Changing a minibinder against an RCK N-terminal domain-containing protein

The target, an RCK N-terminal domain-containing protein from Acidithiobacillaceae (possibly one domain of it): MPLKDHYIIVGDTPLARNSYRQLKDRGQVVRVILLRQPDDTYFQAEDVIIGDASDTDVLNQVQANVAAAVLALRADDSENAFIILATRELQGSAKTVAAVNDSKNLKRVQRVQPDMIIAPQVIGGEVLAMALNGEELSSDAILKMFQGNNQR

The starting binder, 66 residues long: DDDIKKELKKLLRRVPRYARIFGIDNDDEIVEMIRYLEEKIKNGDDDIDVKELWKDLKREILKSIV

Predicted complex (target, then binder):
């Protein structure tokens, strides 16, 4: 069976691990790109590819051009930006998701125009402030927090 | 050695494109990377590990976007 509409996760952060589990639990096909073999068996071995995801040859190895999404979830925000750029070079239809671990890098990551940004500290702080100020936490407000181009 | 030359030409297109996105395309380090790639292509050098070179170039680009 050729890969199509699968999910590609890049990184071995807690966010990457949780995202892997959540997608697998929902019956999705997932591949994980790591720079080196993991020390444990958290990821199923058949799902793991060793390589640098900022290299388009590595992304081609997992058919990223026909993936549903590529999730750049490494701890290094600039590396995540390079992964998004490499994914866009394939000119496929995959949604691009980038983690921003340090809010000072948000604008840098936004420059590569990922479809979605996951910035846990920024989102967490915004949600907390809304709750403390008695603001309504609507589904639309939450979804906008993940948009790559946040137009405040 | 056509495979190495092809891969070096990919890098020669990629480096300035990435540098422009981060606003560092005029930095001395980026200009030197471009000259280095041009020299390697011109001389037909075939002793280059292109994957390791790209790893080094990424590291240098990341240093430049402080």
């Amino acid at each position: 069976m050729p890969l199509k509409d699968h999910y590609i996760i890049v990184g071995d952060t807690p966010l990457a691990r949780n995202s892997y589990r959540q997608l697998k639990d929902r019956g999705q096909v997932v591949r994980v790109i790591l720079l080196r073999q993991p020390d444990d068996t958290y990821f199923q071995a058949e799902d793991v590819i060793i390589g640098d995801a900022s290299d388009t040859d590595v992304l081609n190895q997992v058919q990223a051009n026909v993936a549903a999404a590529v999730l750049a979830l490494r701890a290094d925000d600039s590396e995540n930006a390079f992964i998004i750029l490499a994914t866009r070079e394939l000119q496929g239809s995959a949604k691009t998701v980038a983690a921003v671990n340090d809010s000072k890098n948000l604008k840098r990551v936004q420059r590569v125009q990922p479809d979605m940004i996951i910035a846990p500290q920024v989102i967490g702080g915004e949600v907390l402030a809304m709750a403390l100020n008695g603001e309504e936490l609507s589904s639309d407000a939450i979804l906008k927090m993940f948009q790559g181009n946040n137009q405040r | 050695d056509d495979d190495i030359k092809k891969e070096l030409k990919k890098l020669l297109r990629r480096v300035p494109r990435y540098a422009r996105i981060f606003g560092i395309d005029n930095d001395d380090e980026i200009v030197e990377m471009i000259r280095y790639l041009e020299e390697k292509i011109k001389n037909g050098d075939d002793d280059i590990d292109v994957k390791e070179l790209w790893k080094d170039l990424k590291r240098e680009i990341l240093k430049s976007i402080v």

The site is a mostly helical face of the target with a hydrophobic patch formed by A81, F82, L85 and V112. Around it lie the acidic D52, D55, D57, E79 and E89, the basic R108 and R111, and the polar S54 and S78. The binder faces it with helices 1 and 3. All structures and binding outcomes here are computed, not measured. Each design changes the running best binder and is compared with it.

Design 1. Q: Binder L62, in helix 3, rests against target S78 and F82. Is the L62I variant predicted to be the better binder? A: Yes, predicted far better, and it becomes the running best. I62 keeps both partners, while binder W54 gains contact with target F82 and binder F22 loses a backbone hydrogen bond to target R111. The differently branched side chain may seat helix 3 more snugly.

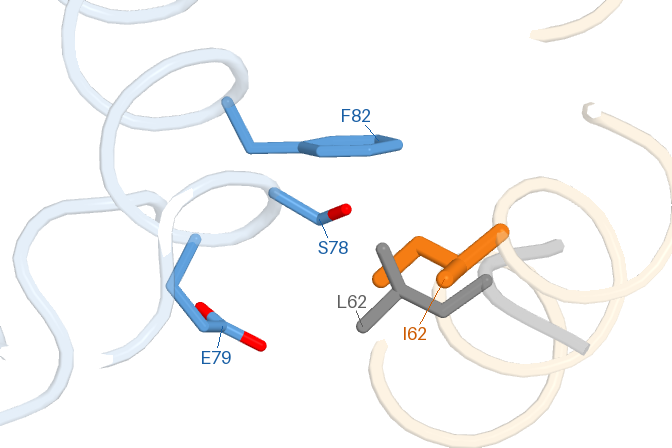
L62I beside target S78, E79 and F82, with the old side chain gray, the new one orange and target residues blue. Here and below, any dashes link polar atoms that lie close in one sampled model; a bond that most other predictions lack is treated as absent in the text.

Design 2. Q: Binder F22 (helix 1) nestles among target F82, L85, R108 and V112, and binder K51 (helix 3) forms a salt bridge with target D55. Does F22D/K51A weaken or strengthen predicted binding? A: It weakens it greatly and is dropped. No reliable bound arrangement emerges. Putting a charge in the hydrophobic patch is a likely cause, though the lost lysine may contribute.

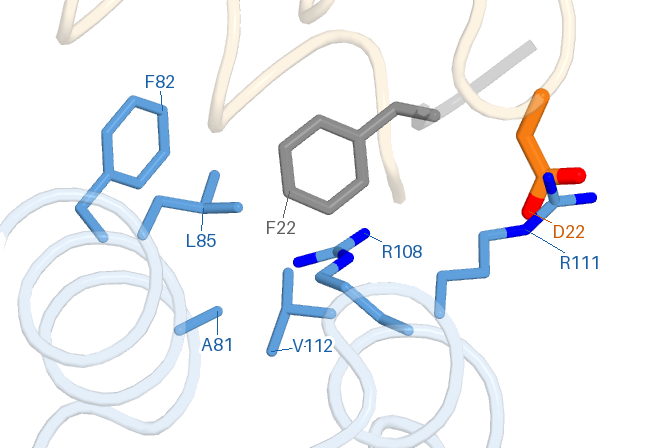
F22D laid onto the earlier design's pose, with target A81, F82, L85, R108, R111 and V112.

Design 3. Q: Binder I65, ending helix 3, lies against target R108, which the binder's terminal V66 only grazes. Is predicted binding lower or higher after I65M/V66E? A: Higher, and both changes are kept. The contacts stay the same and do not explain the gain. Flexible methionine may fit better, or glutamate may attract the arginine.

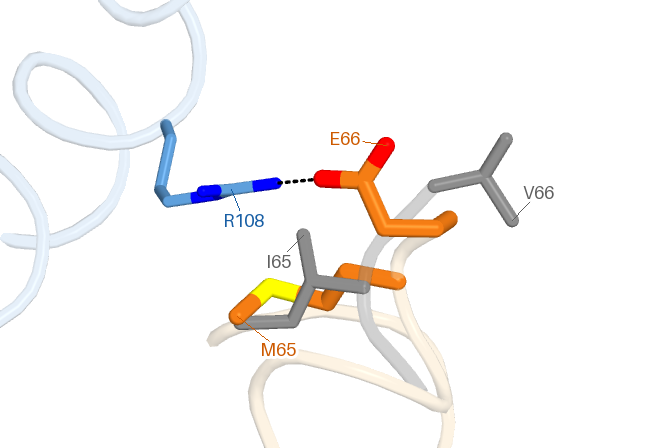
I65M/V66E beside target R108.

Design 4. Q: Binder Y18, in helix 1, lies across target F82, L85 and E89 and hydrogen-bonds to E89. Which word fits the Y18V variant's predicted binding: stronger or weaker? A: Weaker, by a wide margin, so tyrosine stays. V18 reaches only target L85, and binder F22 loses target F82, although binder R14 gains a hydrogen bond to the backbone of target S54. Valine probably fails because it lacks both the broad ring and the hydroxyl.

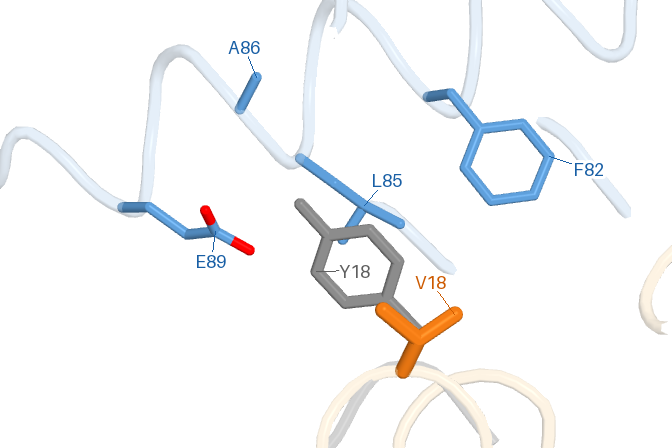
Y18V with target F82, L85, A86 and E89.

Design 5. Q: Binder K42, in helix 2, makes no lasting contact with the target. Is the K42A variant predicted to bind better? A: No, predicted comparable, and the running best stands. Alanine makes no lasting contact either, presumably because this position lies away from the interface.

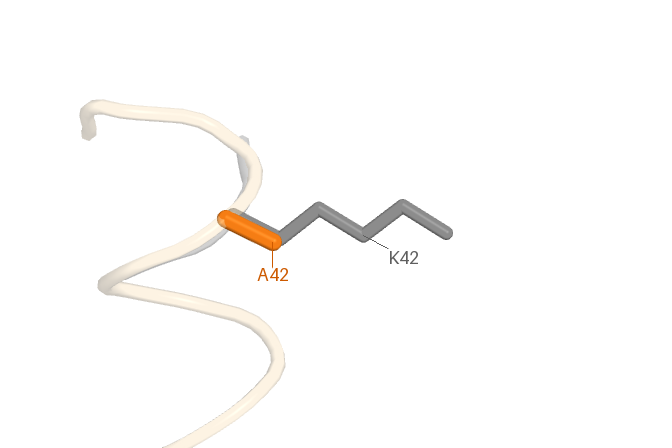
K42A, with no target residue near enough to draw.

Design 6. Q: Binder K58, in helix 3, forms salt bridges with target D52 and E79, hydrogen-bonds to target S54 and leans on target F82. Does K58E weaken or strengthen modelled binding? A: It weakens it sharply, so lysine stays. The binder can no longer be placed with confidence. Reversing the charge probably turns attraction to the two acidic residues into repulsion.

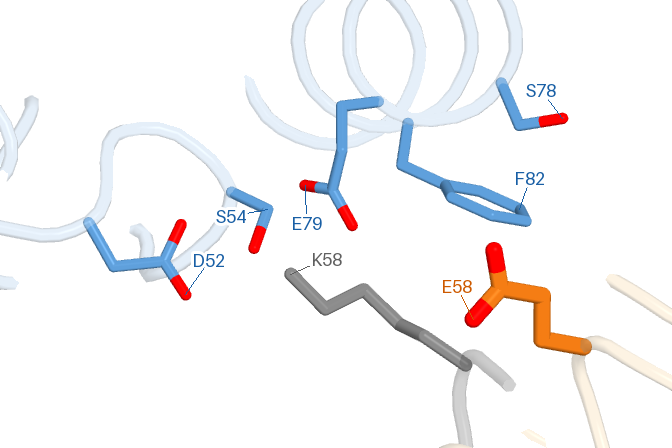
K58E with target D52, S54, S78, E79 and F82.

Design 7. Q: In helix 1, binder E7 sits near the like-charged target D57, while binder Y18 engages target F82, L85 and E89. Is computed binding lower or higher after E7R/Y18N? A: Much lower, and the pair is discarded. No dependable complex is predicted. Given Y18V, losing the tyrosine is the likelier cause, but this design does not separate the changes.

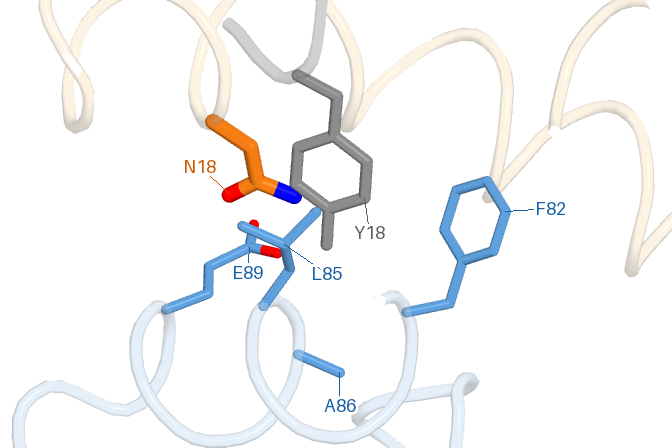
Y18N with target F82, L85, A86 and E89.

Design 8. Q: Binder M33, in helix 2, has no consistent partner on the target. Is the M33A variant's predicted binding stronger or weaker? A: Neither; about equal, and it is not kept. A33 also has no partner, which likely accounts for the result. Binder F22 loses contact with target F82 at no evident cost.

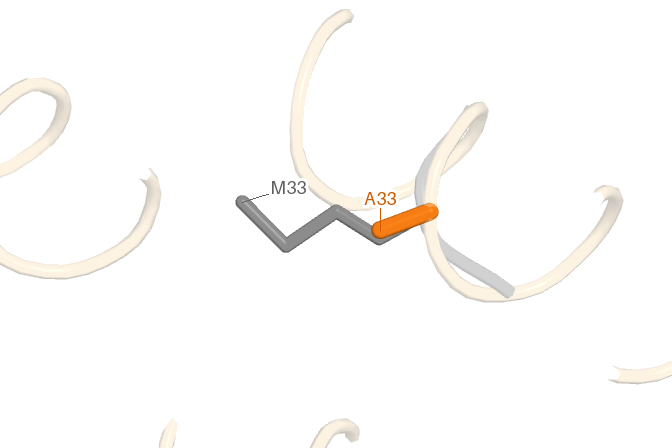
M33A, with no target residue close enough to show.

Design 9. Q: Binder I61, in helix 3, presses against target F82. Is the I61M variant predicted to be the better binder? A: Yes, predicted better, and it becomes the running best. M61 meets the same residue, so no new partner explains the gain. Its longer, unbranched side chain may follow the aromatic ring more closely.

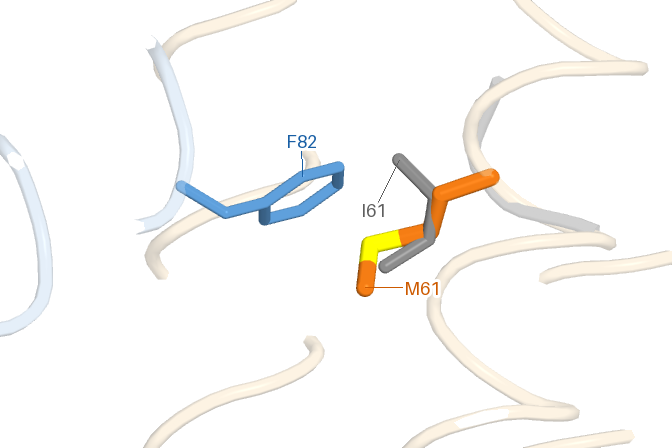
I61M beside target F82.

Design 10. Q: Binder Y18 covers target F82, L85 and E89, with hydrogen bonds to target E89 and the backbone of target A86. Binder I62 meets target S78 and F82. Does Y18L/I62D weaken or strengthen predicted binding? A: It weakens it severely, and neither change is kept. The binder's placement becomes uncertain. Leucine cannot make tyrosine's hydrogen bonds, and aspartate brings charge to a nonpolar contact, so either or both could be responsible.

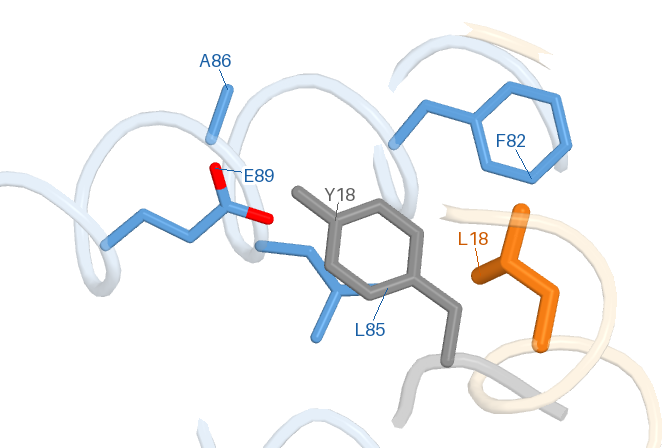
Y18L with target F82, L85, A86 and E89.

Design 11. Q: Binder G23, in the loop after helix 1, just brushes target R111, as binder K55 (helix 3) does target D52. Is modelled binding lower or higher after G23P/K55R? A: Lower, so the running best stands. P23 settles against target R111, R55 stays marginal, and binder M65 gains target F82. However, binder I21 loses its backbone hydrogen bond to target R111, and binder F22 loses target A81 and F82. Rigid proline may distort the neighboring backbone, though its effect is not isolated.

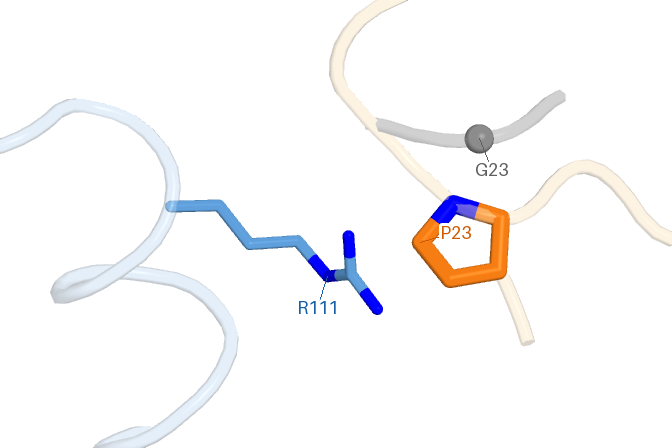
G23P beside target R111.

Design 12. Q: Binder F22 sits among target A81, F82, L85, R108 and V112, while binder K58 pairs with target D52 and E79 and also meets target S54 and F82. Which word fits the F22R/K58M variant's predicted binding: stronger or weaker? A: Far weaker, and it is set aside. No convincing bound position is found. Charge enters the hydrophobic patch while the acidic pair loses its positive partner, and both probably hurt.

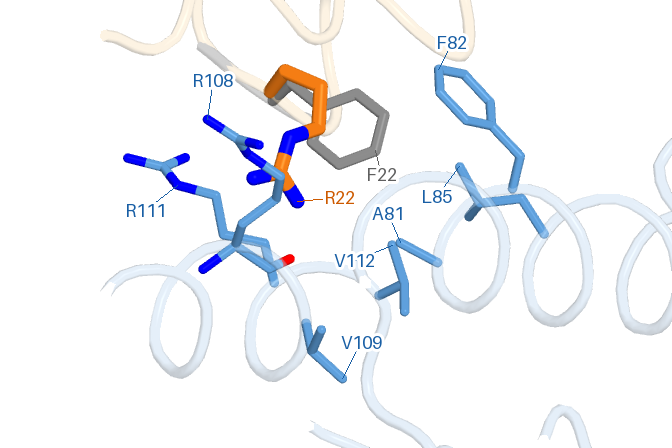
F22R laid onto the earlier design's pose, with target A81, F82, L85, R108, V109, R111 and V112.

Design 13. Q: The binder's terminal E66 makes only glancing contact with target R108. Is the E66A variant predicted to bind better? A: No, predicted comparable, so glutamate stays. A66 touches the arginine just as lightly. The charge seems to matter little, suggesting that I65M supplies most of the gain in design 3.

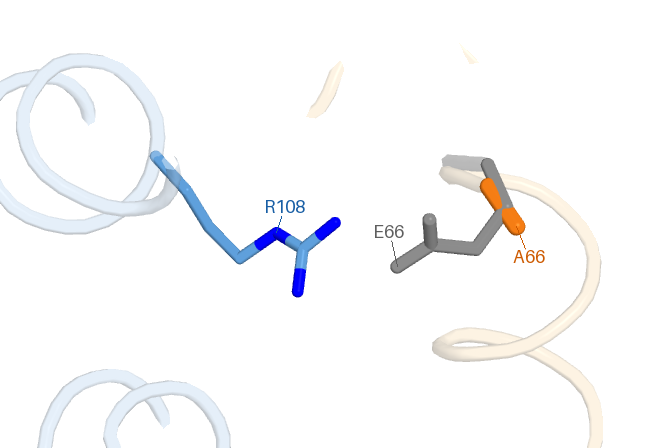
E66A beside target R108.

Design 14. Q: In helix 1, binder E7 lies near the acidic target D57, and binder K9 has no regular target contact. Does E7R/K9V weaken or strengthen computed binding? A: It strengthens it, and both changes carry forward. Neither new residue holds a steady contact. Binder R14 gains a hydrogen bond to the backbone of target S54, while binder K51 loses its salt bridge with target D55. Relief of charge repulsion is plausible, but K9V may also contribute.

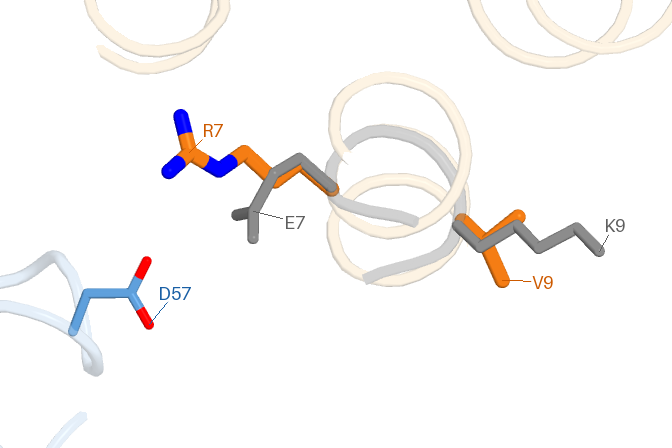
E7R/K9V with target D57.

Design 15. Q: Binder F22 is surrounded by target A81, F82, L85, R108 and V112. Is predicted binding lower or higher after F22Q? A: Much lower, so phenylalanine stays. The complex has no well-defined arrangement. Even an uncharged polar replacement fares badly on its own, suggesting that this spot needs a large nonpolar side chain.

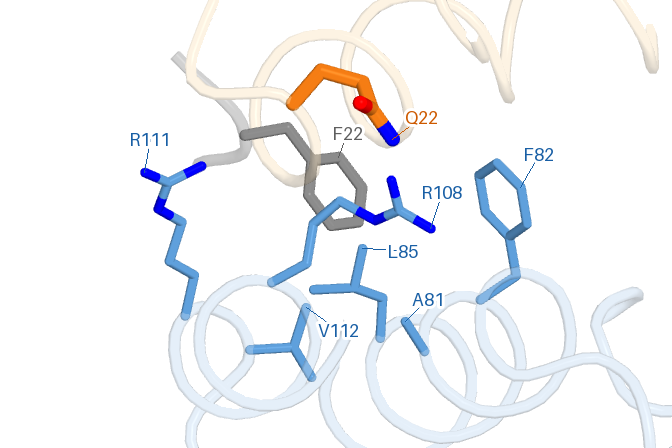
F22Q with target A81, F82, L85, R108, R111 and V112.

Design 16. Q: Binder R14, in helix 1, forms a salt bridge with target E89 and hydrogen-bonds to the backbone of target S54. Binder Y18 engages target F82, L85, A86 and E89. Is the R14T/Y18K variant's expected binding stronger or weaker? A: Much weaker, and it is dropped. No trustworthy placement results. Threonine is probably too short to replace arginine, and lysine lacks tyrosine's ring, but their shares of the loss are unknown.

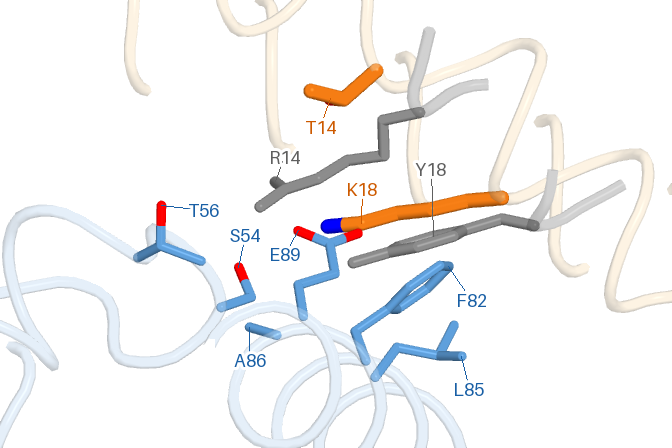
R14T/Y18K with target S54, T56, F82, L85, A86 and E89.

Design 17. Q: Binder R7, in helix 1, has no persistent target contact. Is the R7Y variant predicted to be the better binder? A: No, predicted comparable, and arginine stays. Y7 rests against target D55 and hydrogen-bonds to it, and binder K10 gains a salt bridge with target D57, but binder R14 loses its bond to target S54. These shifts may cancel, or simply avoiding negative charge here may be enough.

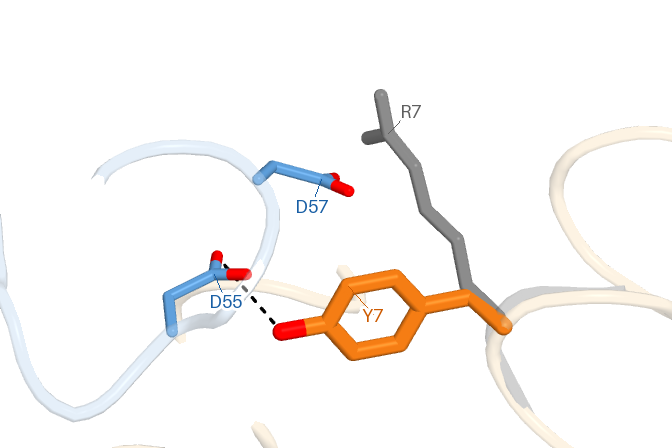
R7Y beside target D55 and D57.

The overall best is design 14, which carries E7R/K9V/I61M/L62I/I65M/V66E. It has a confidently modelled interface and is predicted to bind far better than the start.

Its sequence: DDDIKKRLVKLLRRVPRYARIFGIDNDDEIVEMIRYLEEKIKNGDDDIDVKELWKDLKREMIKSME

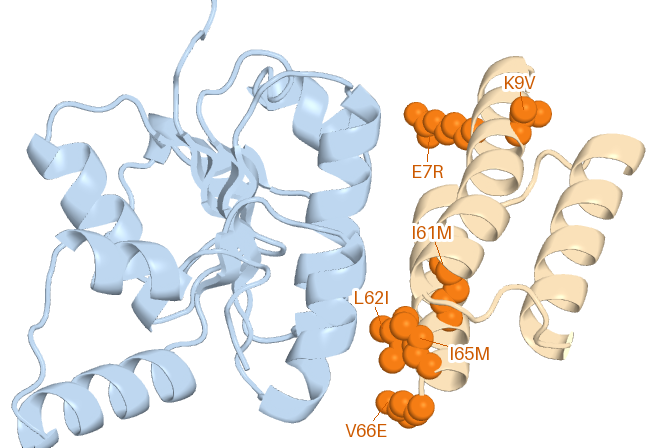
The whole final complex, with the target pale blue, the binder pale orange and side chains that differ from the start as orange spheres.

The predictions favor a binder that surrounds target F82 and its hydrophobic neighbors from two helices. Helix 1 supplies a large nonpolar ring at F22 and a ring with a hydrogen-bonding hydroxyl at Y18, supported by I21. Helix 3 supplies W54, M61 and I62, with M65 alongside against target R108. Shape appears to matter here, since swaps between hydrophobic residues at binder positions 61 and 62 each improve predicted binding.

Around this core, the predictions favor positive side chains facing the target's acids: binder K58 toward target D52 and E79 and, less directly tested, binder R14 toward target E89. Binder positions 33, 42 and 66 tolerate alanine. The predictions argue against a polar residue at binder position 22, replacing Y18 or reversing the charge of K58. On the weaker evidence of paired changes, they also disfavor an acid at binder position 7 or 62 and proline at 23.